Scientist: The target is an AsnC family transcriptional regulator from Hyphomicrobiales, possibly just one domain of it.

Target sequence: MDQFDVKLLQALQSDGRLSNFELADVVGLSASQCSRRRAALENAGTIASYHAHLDRESLGLGIVVFVQVTLATHSPDNSRRFLKLIESLEEVQEAYALTGEADYLIKATITDLRALSRLLNDVFLPHDSVAHVRSSIVLNRLKQTSQLPLGHLMPADKSKAHPAGRSRSRGNAHPQSKQSRKA

Starting minibinder: GKKRRRVRFEYEADKNGKFNFYIEKAEDVSDELIRQIKEFIYEEMARFGYSEEEIEEFLKRYFSSR

Predicted structure:
């Protein structure tokens, strides 16, 4: 994977609907090169999938919650039962095993706080795997992005260093990727 | 400028019927969310067997201005 592939990935994760002509302008390659490189990144699985991001509030999903879950026991069987539970729950968007106080952190998207009550009292707490829950309601979403930081894959741009005692600058990079859409 | 530090509403419970609320209020929480939080607290405390009077006293302690 070279710097052009990284620029392609940066542009595409900002706007996955970019055409090969639009990518060419951003990356500094021909449209045919962008097409081939994009296909190779897709075939390699580096580009895993493409998805629309929906506006949850306009769809009546007004509440996001984080639920910290502590399991009744830490046996592999209990962990497996819990994982099957969350896999079956459409409202669960993300689930993480943690090294901290709680065993799992769950992100759920729901319509209202009555739905939260049902999730906690009718789903999690009655389940054999679960001992304890702690929920926090998201008040404001301050940042949401699907973009991964790819800077570590870019070598530093190596414009010649200025001579000692003189400062000189040059415009020489292609424009940054288009960022007209954000997740 | 805000003088309050943060907003916190957390609810925790275990399968043994013990639960707690952790509440810190801030000026910028919408009236609609406050109403939903109060309703949630009421329903959960009622589920755990608190009397209406106990619930109202709890809500008054944390939401007296809202």
């Amino acid at each position: 994977m070279d710097q052009f592939d990284v620029k392609l990935l940066q542009a595409l994760q900002s706007d996955g609907r970019l055409s090969n002509f639009e990518l060419a302008d951003v990356v500094g390659l021909s449209a045919s090169q962008c097409s081939r490189r994009r296909a190779a990144l897709e075939n390699a699985g580096t580009i895993a999938s493409y998805h629309a991001h929906l506006d949850r509030e306009s769809l009546g999903l007004g509440i996001v919650v984080f639920v910290q879950v502590t399991l009744a026991t830490h046996s592999p069987d209990n962990s497996r039962r819990f994982l099957k539970l969350i896999e079956s729950l459409e409202e669960v968007q993300e689930a993480y095993a943690l090294t901290g106080e709680a065993d799992y952190l769950i992100k759920a998207t729901i319509t209202d706080l009555r739905a939260l009550s049902r999730l906690l009292n009718d789903v999690f707490l009655p389940h054999d795997s679960v001992a304890h829950v702690r929920s926090s309601i998201v008040l404001n979403r301050l940042k949401q992005t699907s973009q991964l930081p790819l800077g570590h894959l870019m070598p530093a741009d190596k414009s010649k260093a200025h001579p000692a005692g003189r400062s000189r600058s040059r415009g020489n990079a292609h424009p940054q990727s288009k960022q007209s859409r954000k997740a | 400028g805000k003088k309050r530090r943060r907003v916190r509403f957390e609810y925790e419970a275990d399968k043994n019927g013990k639960f707690n609320f952790y509440i810190e209020k801030a000026e910028d929480v919408s009236d609609e969310l406050i109403r939903q939080i109060k309703e949630f607290i009421y329903e959960e405390m009622a589920r755990f067997g608190y009397s209406e009077e106990e619930i109202e006293e709890f809500l008054k302690r944390y939401f007296s201005s809202r």

Colleague: Every structure and outcome we discuss comes from a model's prediction, with nothing measured in an experiment.

Scientist: If A13I is made in the binder, would you call the result stronger or weaker?

Colleague: Neither; predicted binding is comparable. Ala13, in the binder's first strand, makes a backbone hydrogen bond with target Val133. Isoleucine keeps it and adds packing against target Leu125, to no clear benefit. The starting sequence remains the template, meaning the best design so far.

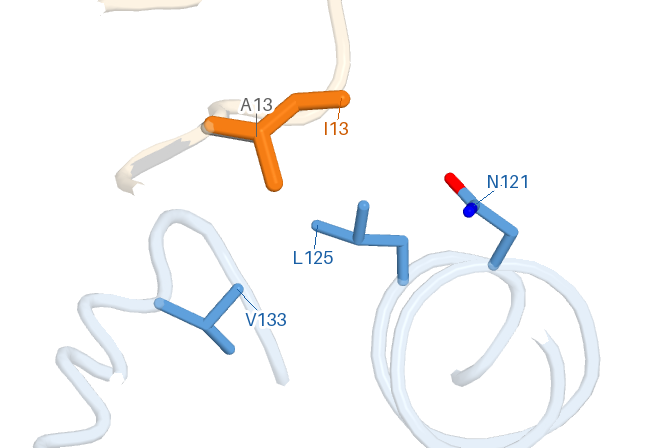
A13I beside target Asn121, Leu125 and Val133, with the old side chain gray, the new one orange and target residues blue. Only one of the repeated predictions is pictured each time, with dashes for its possible hydrogen bonds; a bond that most other predictions lack is treated as absent in the text.

Scientist: Should K15Q/Q36V go into an affinity-maturation round?

Colleague: No; it is predicted to undermine binding badly. In the template, loop residue Lys15 hydrogen-bonds to the backbone of target His127, Val130 and Ala131. Gln36, in the first helix, rests against target Asp112 and Leu113 and bonds to the Leu113 backbone. The new design has no reliable placement on the target. Glutamine lacks lysine's charge and valine has no hydrogen-bonding side chain, so either change could be responsible.

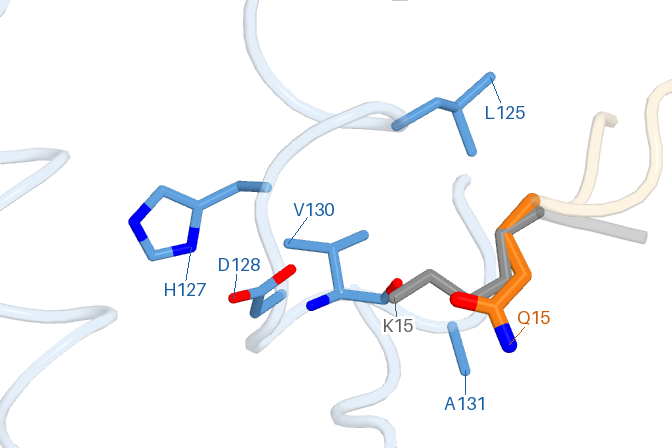
K15Q with target Leu125, His127, Asp128, Val130 and Ala131.

Scientist: Compared with the template, does A13V/Q36P improve binding?

Colleague: No, predicted binding declines. The model cannot place this design confidently, so the new contacts are unknown. Proline removes the amide that Gln36 offers target Leu113, and it tends to disrupt helices. With isoleucine tolerated at binder position 13, I suspect the proline more than the valine, though neither is tested alone.

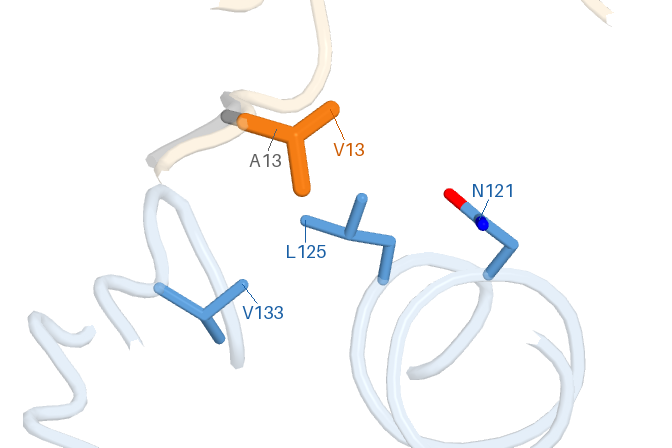
A13V with target Asn121, Leu125 and Val133.

Scientist: Does E10H/Y11T leave affinity intact?

Colleague: No, computed affinity drops. Both positions lie in the binder's first strand. Glu10 forms a salt bridge with target Arg134 and a hydrogen bond with Ser136, while Tyr11 leans on target Leu120 and pairs its backbone with Ser135. The new pose is uncertain, but histidine offers no negative charge and threonine has much less nonpolar surface than tyrosine. Either loss could matter.

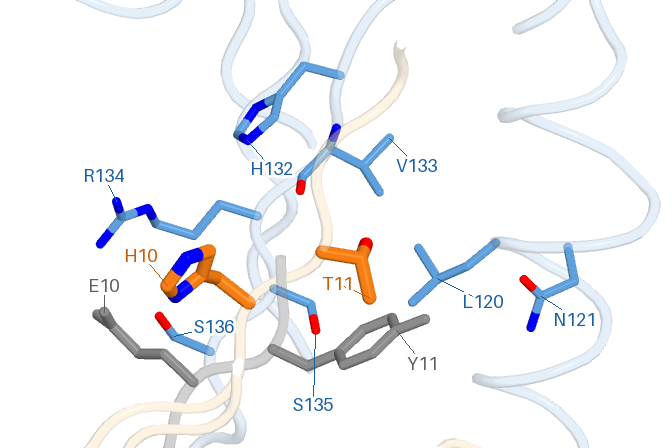
E10H/Y11T laid onto the template's pose, with target residues including Leu120, Arg134, Ser135 and Ser136.

Scientist: E44Q: good idea or bad idea for binding?

Colleague: Good idea; predicted affinity rises sharply, and this becomes the template. Glu44, in the binder's first helix, hydrogen-bonds to target Ser117 and Asn121, and glutamine keeps both partners. Elsewhere, binder Glu43 gains a bond to Ser117 as Arg47 loses one, and binder Glu12 gains a bond to target His132. Ser117 and Asn121 are uncharged, so a neutral amide may satisfy them without the cost of taking a charge out of water.

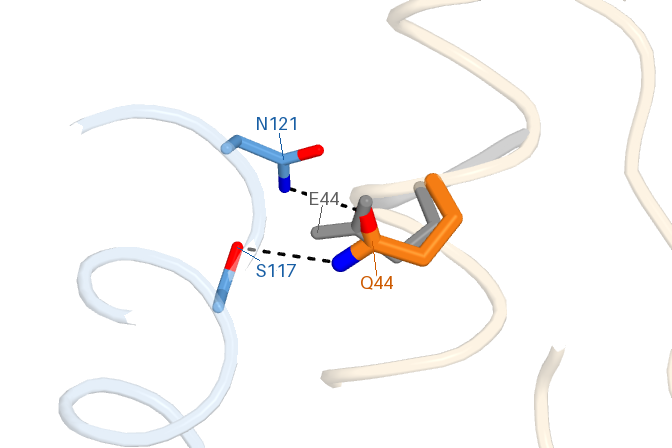
E44Q with target Ser117 and Asn121.

Scientist: Would E10Q make a stronger or weaker binder?

Colleague: Weaker, by prediction, so it is dropped. Gln10 still hydrogen-bonds to target Ser136 and lies against Arg134, but the salt bridge is gone. Binder Arg8 no longer sits close to the like-charged Arg134, yet that relief does not make up the loss. The same acid-to-amide swap that helps at position 44 seems to hurt where the partner is positive.

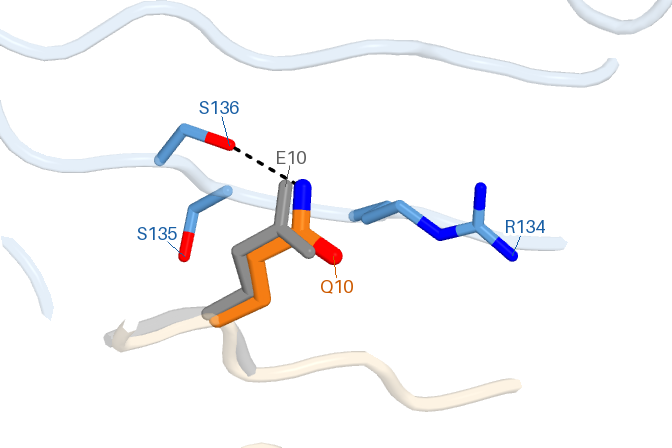
E10Q with target Arg134, Ser135 and Ser136.

Scientist: Does D28E belong in the maturation round?

Colleague: It's optional; modelled binding seems unaffected. This binder loop position makes no lasting target contact with either acid. Binder Ile37 loses its packing against target Leu113, without evident cost. The template keeps Asp28.

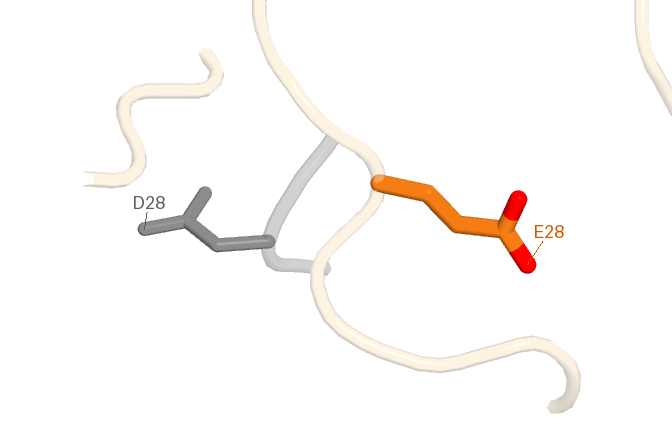
D28E, with the old binder laid onto the new pose and no target residue near enough to draw.

Scientist: Does the A13H/F40V version bind better than the template?

Colleague: No, predicted binding falls steeply, and no trustworthy pose emerges. In the template, Phe40 projects from the binder's helix onto target Leu113, Leu116 and Ser117. Valine would cover much less of that largely greasy patch. Histidine also puts a polar ring where little Ala13 pairs with target Val133. Either could do the damage.

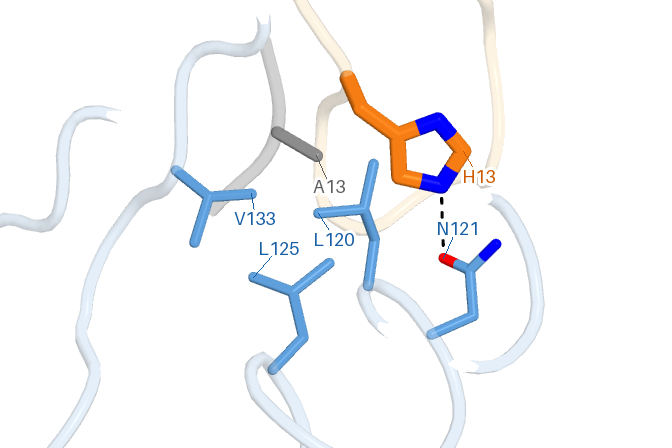
A13H with target Leu120, Asn121, Leu125 and Val133.

Scientist: Is affinity preserved with A13F alone?

Colleague: No, computed affinity drops heavily. The model finds no dependable binding arrangement, so the cause is an inference. Alanine and isoleucine both fit at this binder position, which suggests that the space by target Leu125 and Val133 accepts an aliphatic side chain but not a broad, rigid ring. Histidine might have the same trouble. Ala13 stays.

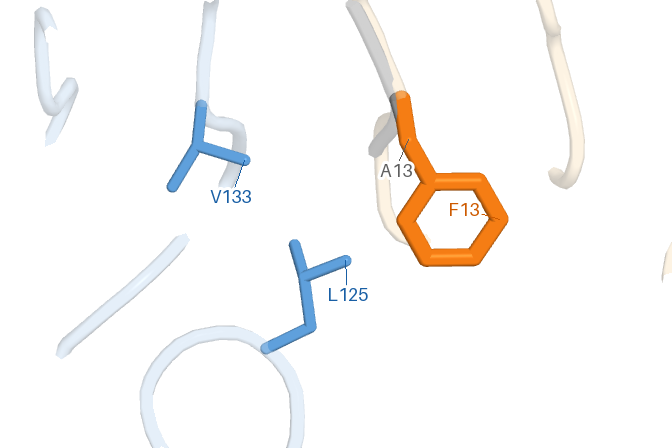
A13F with target Leu125 and Val133.

Scientist: What about D14H/L33I, good idea or bad?

Colleague: Bad idea; expected binding drops a long way. His14, in the binder's first strand, packs against target His132 as Asp14 does. In the helix, Leu33 grazes target Ile63, Leu113 and Leu139, whereas isoleucine brushes only Ile63. Binder Glu12 also loses its hydrogen bond and packing with His132 and its salt bridge with target Arg134. Disturbing that strand contact may be costly, but I can't assign the loss to one change.

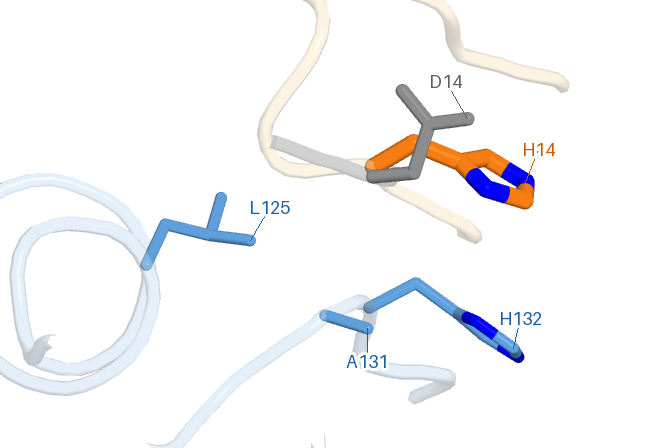
D14H with target Leu125, Ala131 and His132.

Scientist: With V7D/F48Y, is the binder stronger or weaker?

Colleague: Stronger, in the prediction, and both changes enter the template. Val7, in the loop before the binder's first strand, packs against target Leu139, which aspartate only skims. Helix position 48 has no persistent target contact as either phenylalanine or tyrosine. Binder Lys15 gains packing on target Val130, while Glu12 loses its salt bridge with target Arg134. These contacts don't readily explain the gain, and neither change can claim it alone.

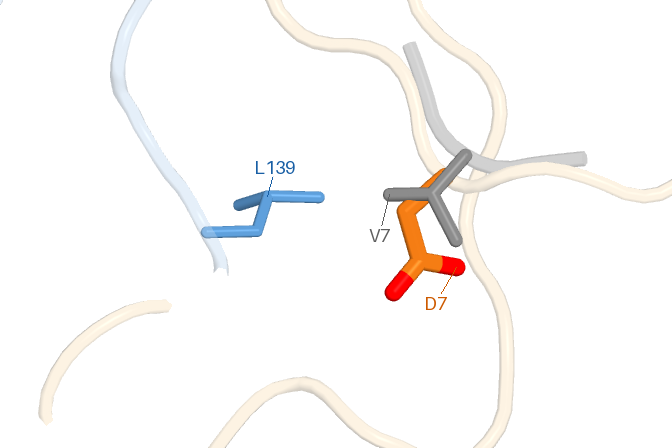
V7D with target Leu139.

Scientist: On this template, should E10Q go into the maturation round?

Colleague: No; it again seems to undermine predicted binding. Gln10 keeps the hydrogen bond and packing with target Ser136 but gives up the salt bridge to Arg134. Binder Glu12 regains its own bridge to that arginine, and Arg8 is no longer near it, yet the design still fares worse. Apparently an acid at position 12 cannot stand in for the one at position 10.

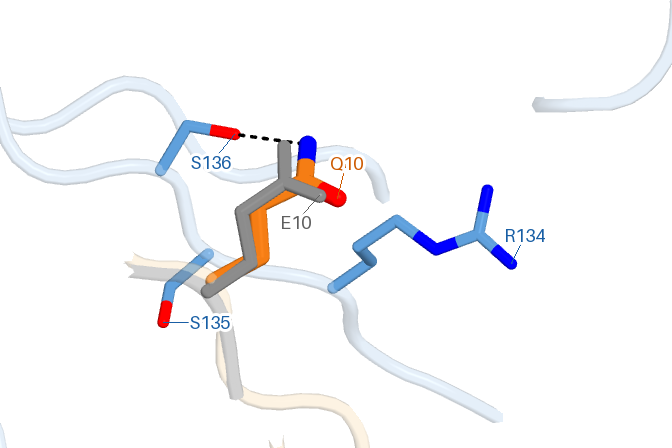
E10Q on the updated template, with target Arg134, Ser135 and Ser136.

Scientist: Does K18N improve on the template's binding?

Colleague: No, computed binding is on a par. Position 18, in the binder's second strand, has no regular contact with the target as lysine or asparagine, so its charge probably matters little here. The template is unchanged.

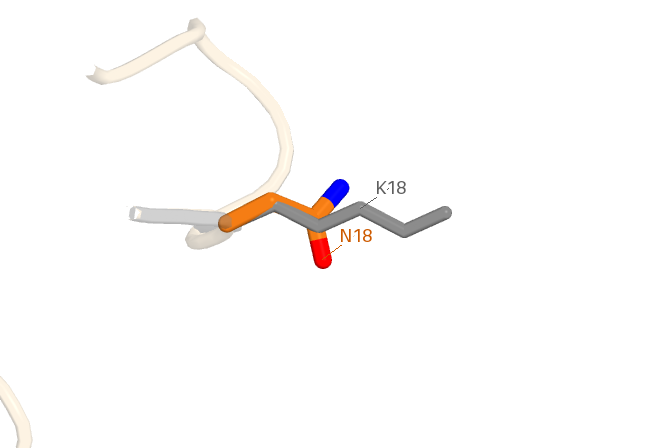
K18N, with no target residue close enough to show.

Scientist: Does E39Q leave affinity intact?

Colleague: Yes, predicted affinity holds. Glu39, in the binder's first helix, only brushes target Arg114, and glutamine makes no steady contact. Unlike Glu10, this acid has no salt bridge to lose, which may be why neutralizing it is harmless. With nothing gained, it isn't carried forward.

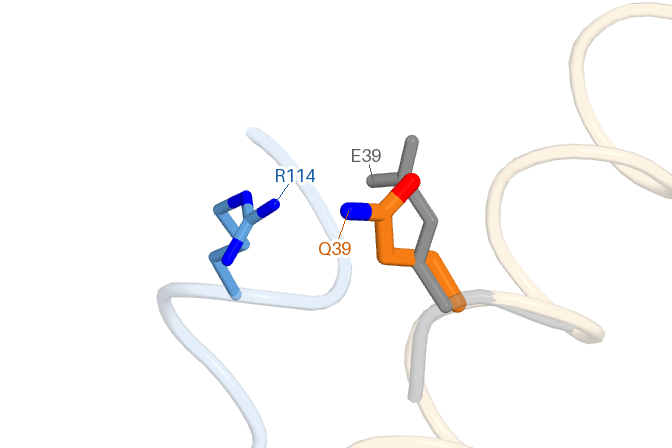
E39Q with target Arg114.

Scientist: And Y22R, good or bad for binding?

Colleague: Bad; modelled binding drops. Tyr22, in the binder's second strand, packs against target Arg134, and arginine there loses steady contact with the target. Binder Glu10 loses its salt bridge to Arg134, although Glu12 gains one and Arg8 is no longer close by. Binder Val29 also comes off target Leu139. The tyrosine ring may hold Arg134 in place for Glu10, whereas another positive charge would tend to repel it.

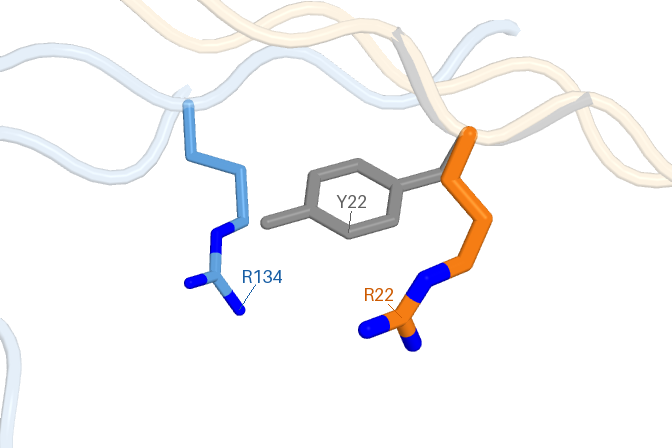
Y22R with target Arg134.

Scientist: Which design is best overall?

Colleague: The one carrying V7D/E44Q/F48Y. It is predicted to bind far better than the start, with a confidently modelled interface.

Final sequence: GKKRRRDRFEYEADKNGKFNFYIEKAEDVSDELIRQIKEFIYEQMARYGYSEEEIEEFLKRYFSSR

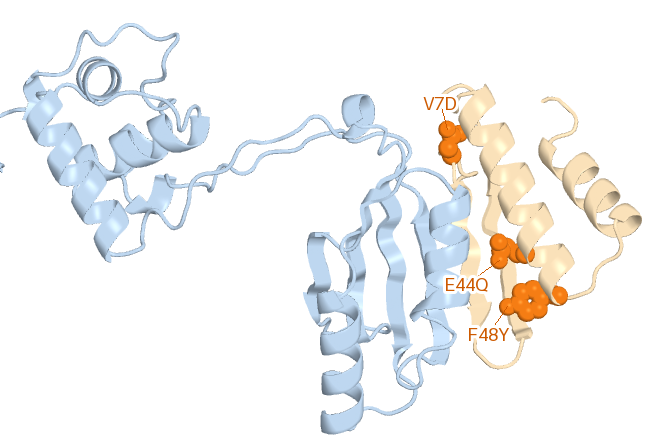
The whole final complex, with the target pale blue, the binder pale orange and side chains that differ from the start as orange spheres.

Scientist: So what does this target want from a binder?

Colleague: The predictions favor a strand and a helix working together. Binder Tyr11 and Ala13 pair their backbones with target Ser135 and Val133, and Lys15 ties into the backbone around target His127 to Ala131. Position 13 suits alanine or isoleucine, position 10 an acid facing target Arg134, and position 22 a tyrosine against that same arginine.

On the helix, the clearest preference is a neutral amide at position 44, facing target Ser117 and Asn121. The best design also keeps the large, nonpolar Phe40 on target Leu113 and Leu116, and Gln36 bonded to the Leu113 backbone. Those two, like Tyr11, Asp14, Lys15 and Leu33, are replaced only in paired changes, all unfavorable, so their individual needs are less certain. Asp7 and Tyr48 are supported only as a pair.

The predictions argue against phenylalanine at binder position 13, neutralizing Glu10, and arginine at position 22, while modest swaps at the peripheral positions 18, 28 and 39 make little difference.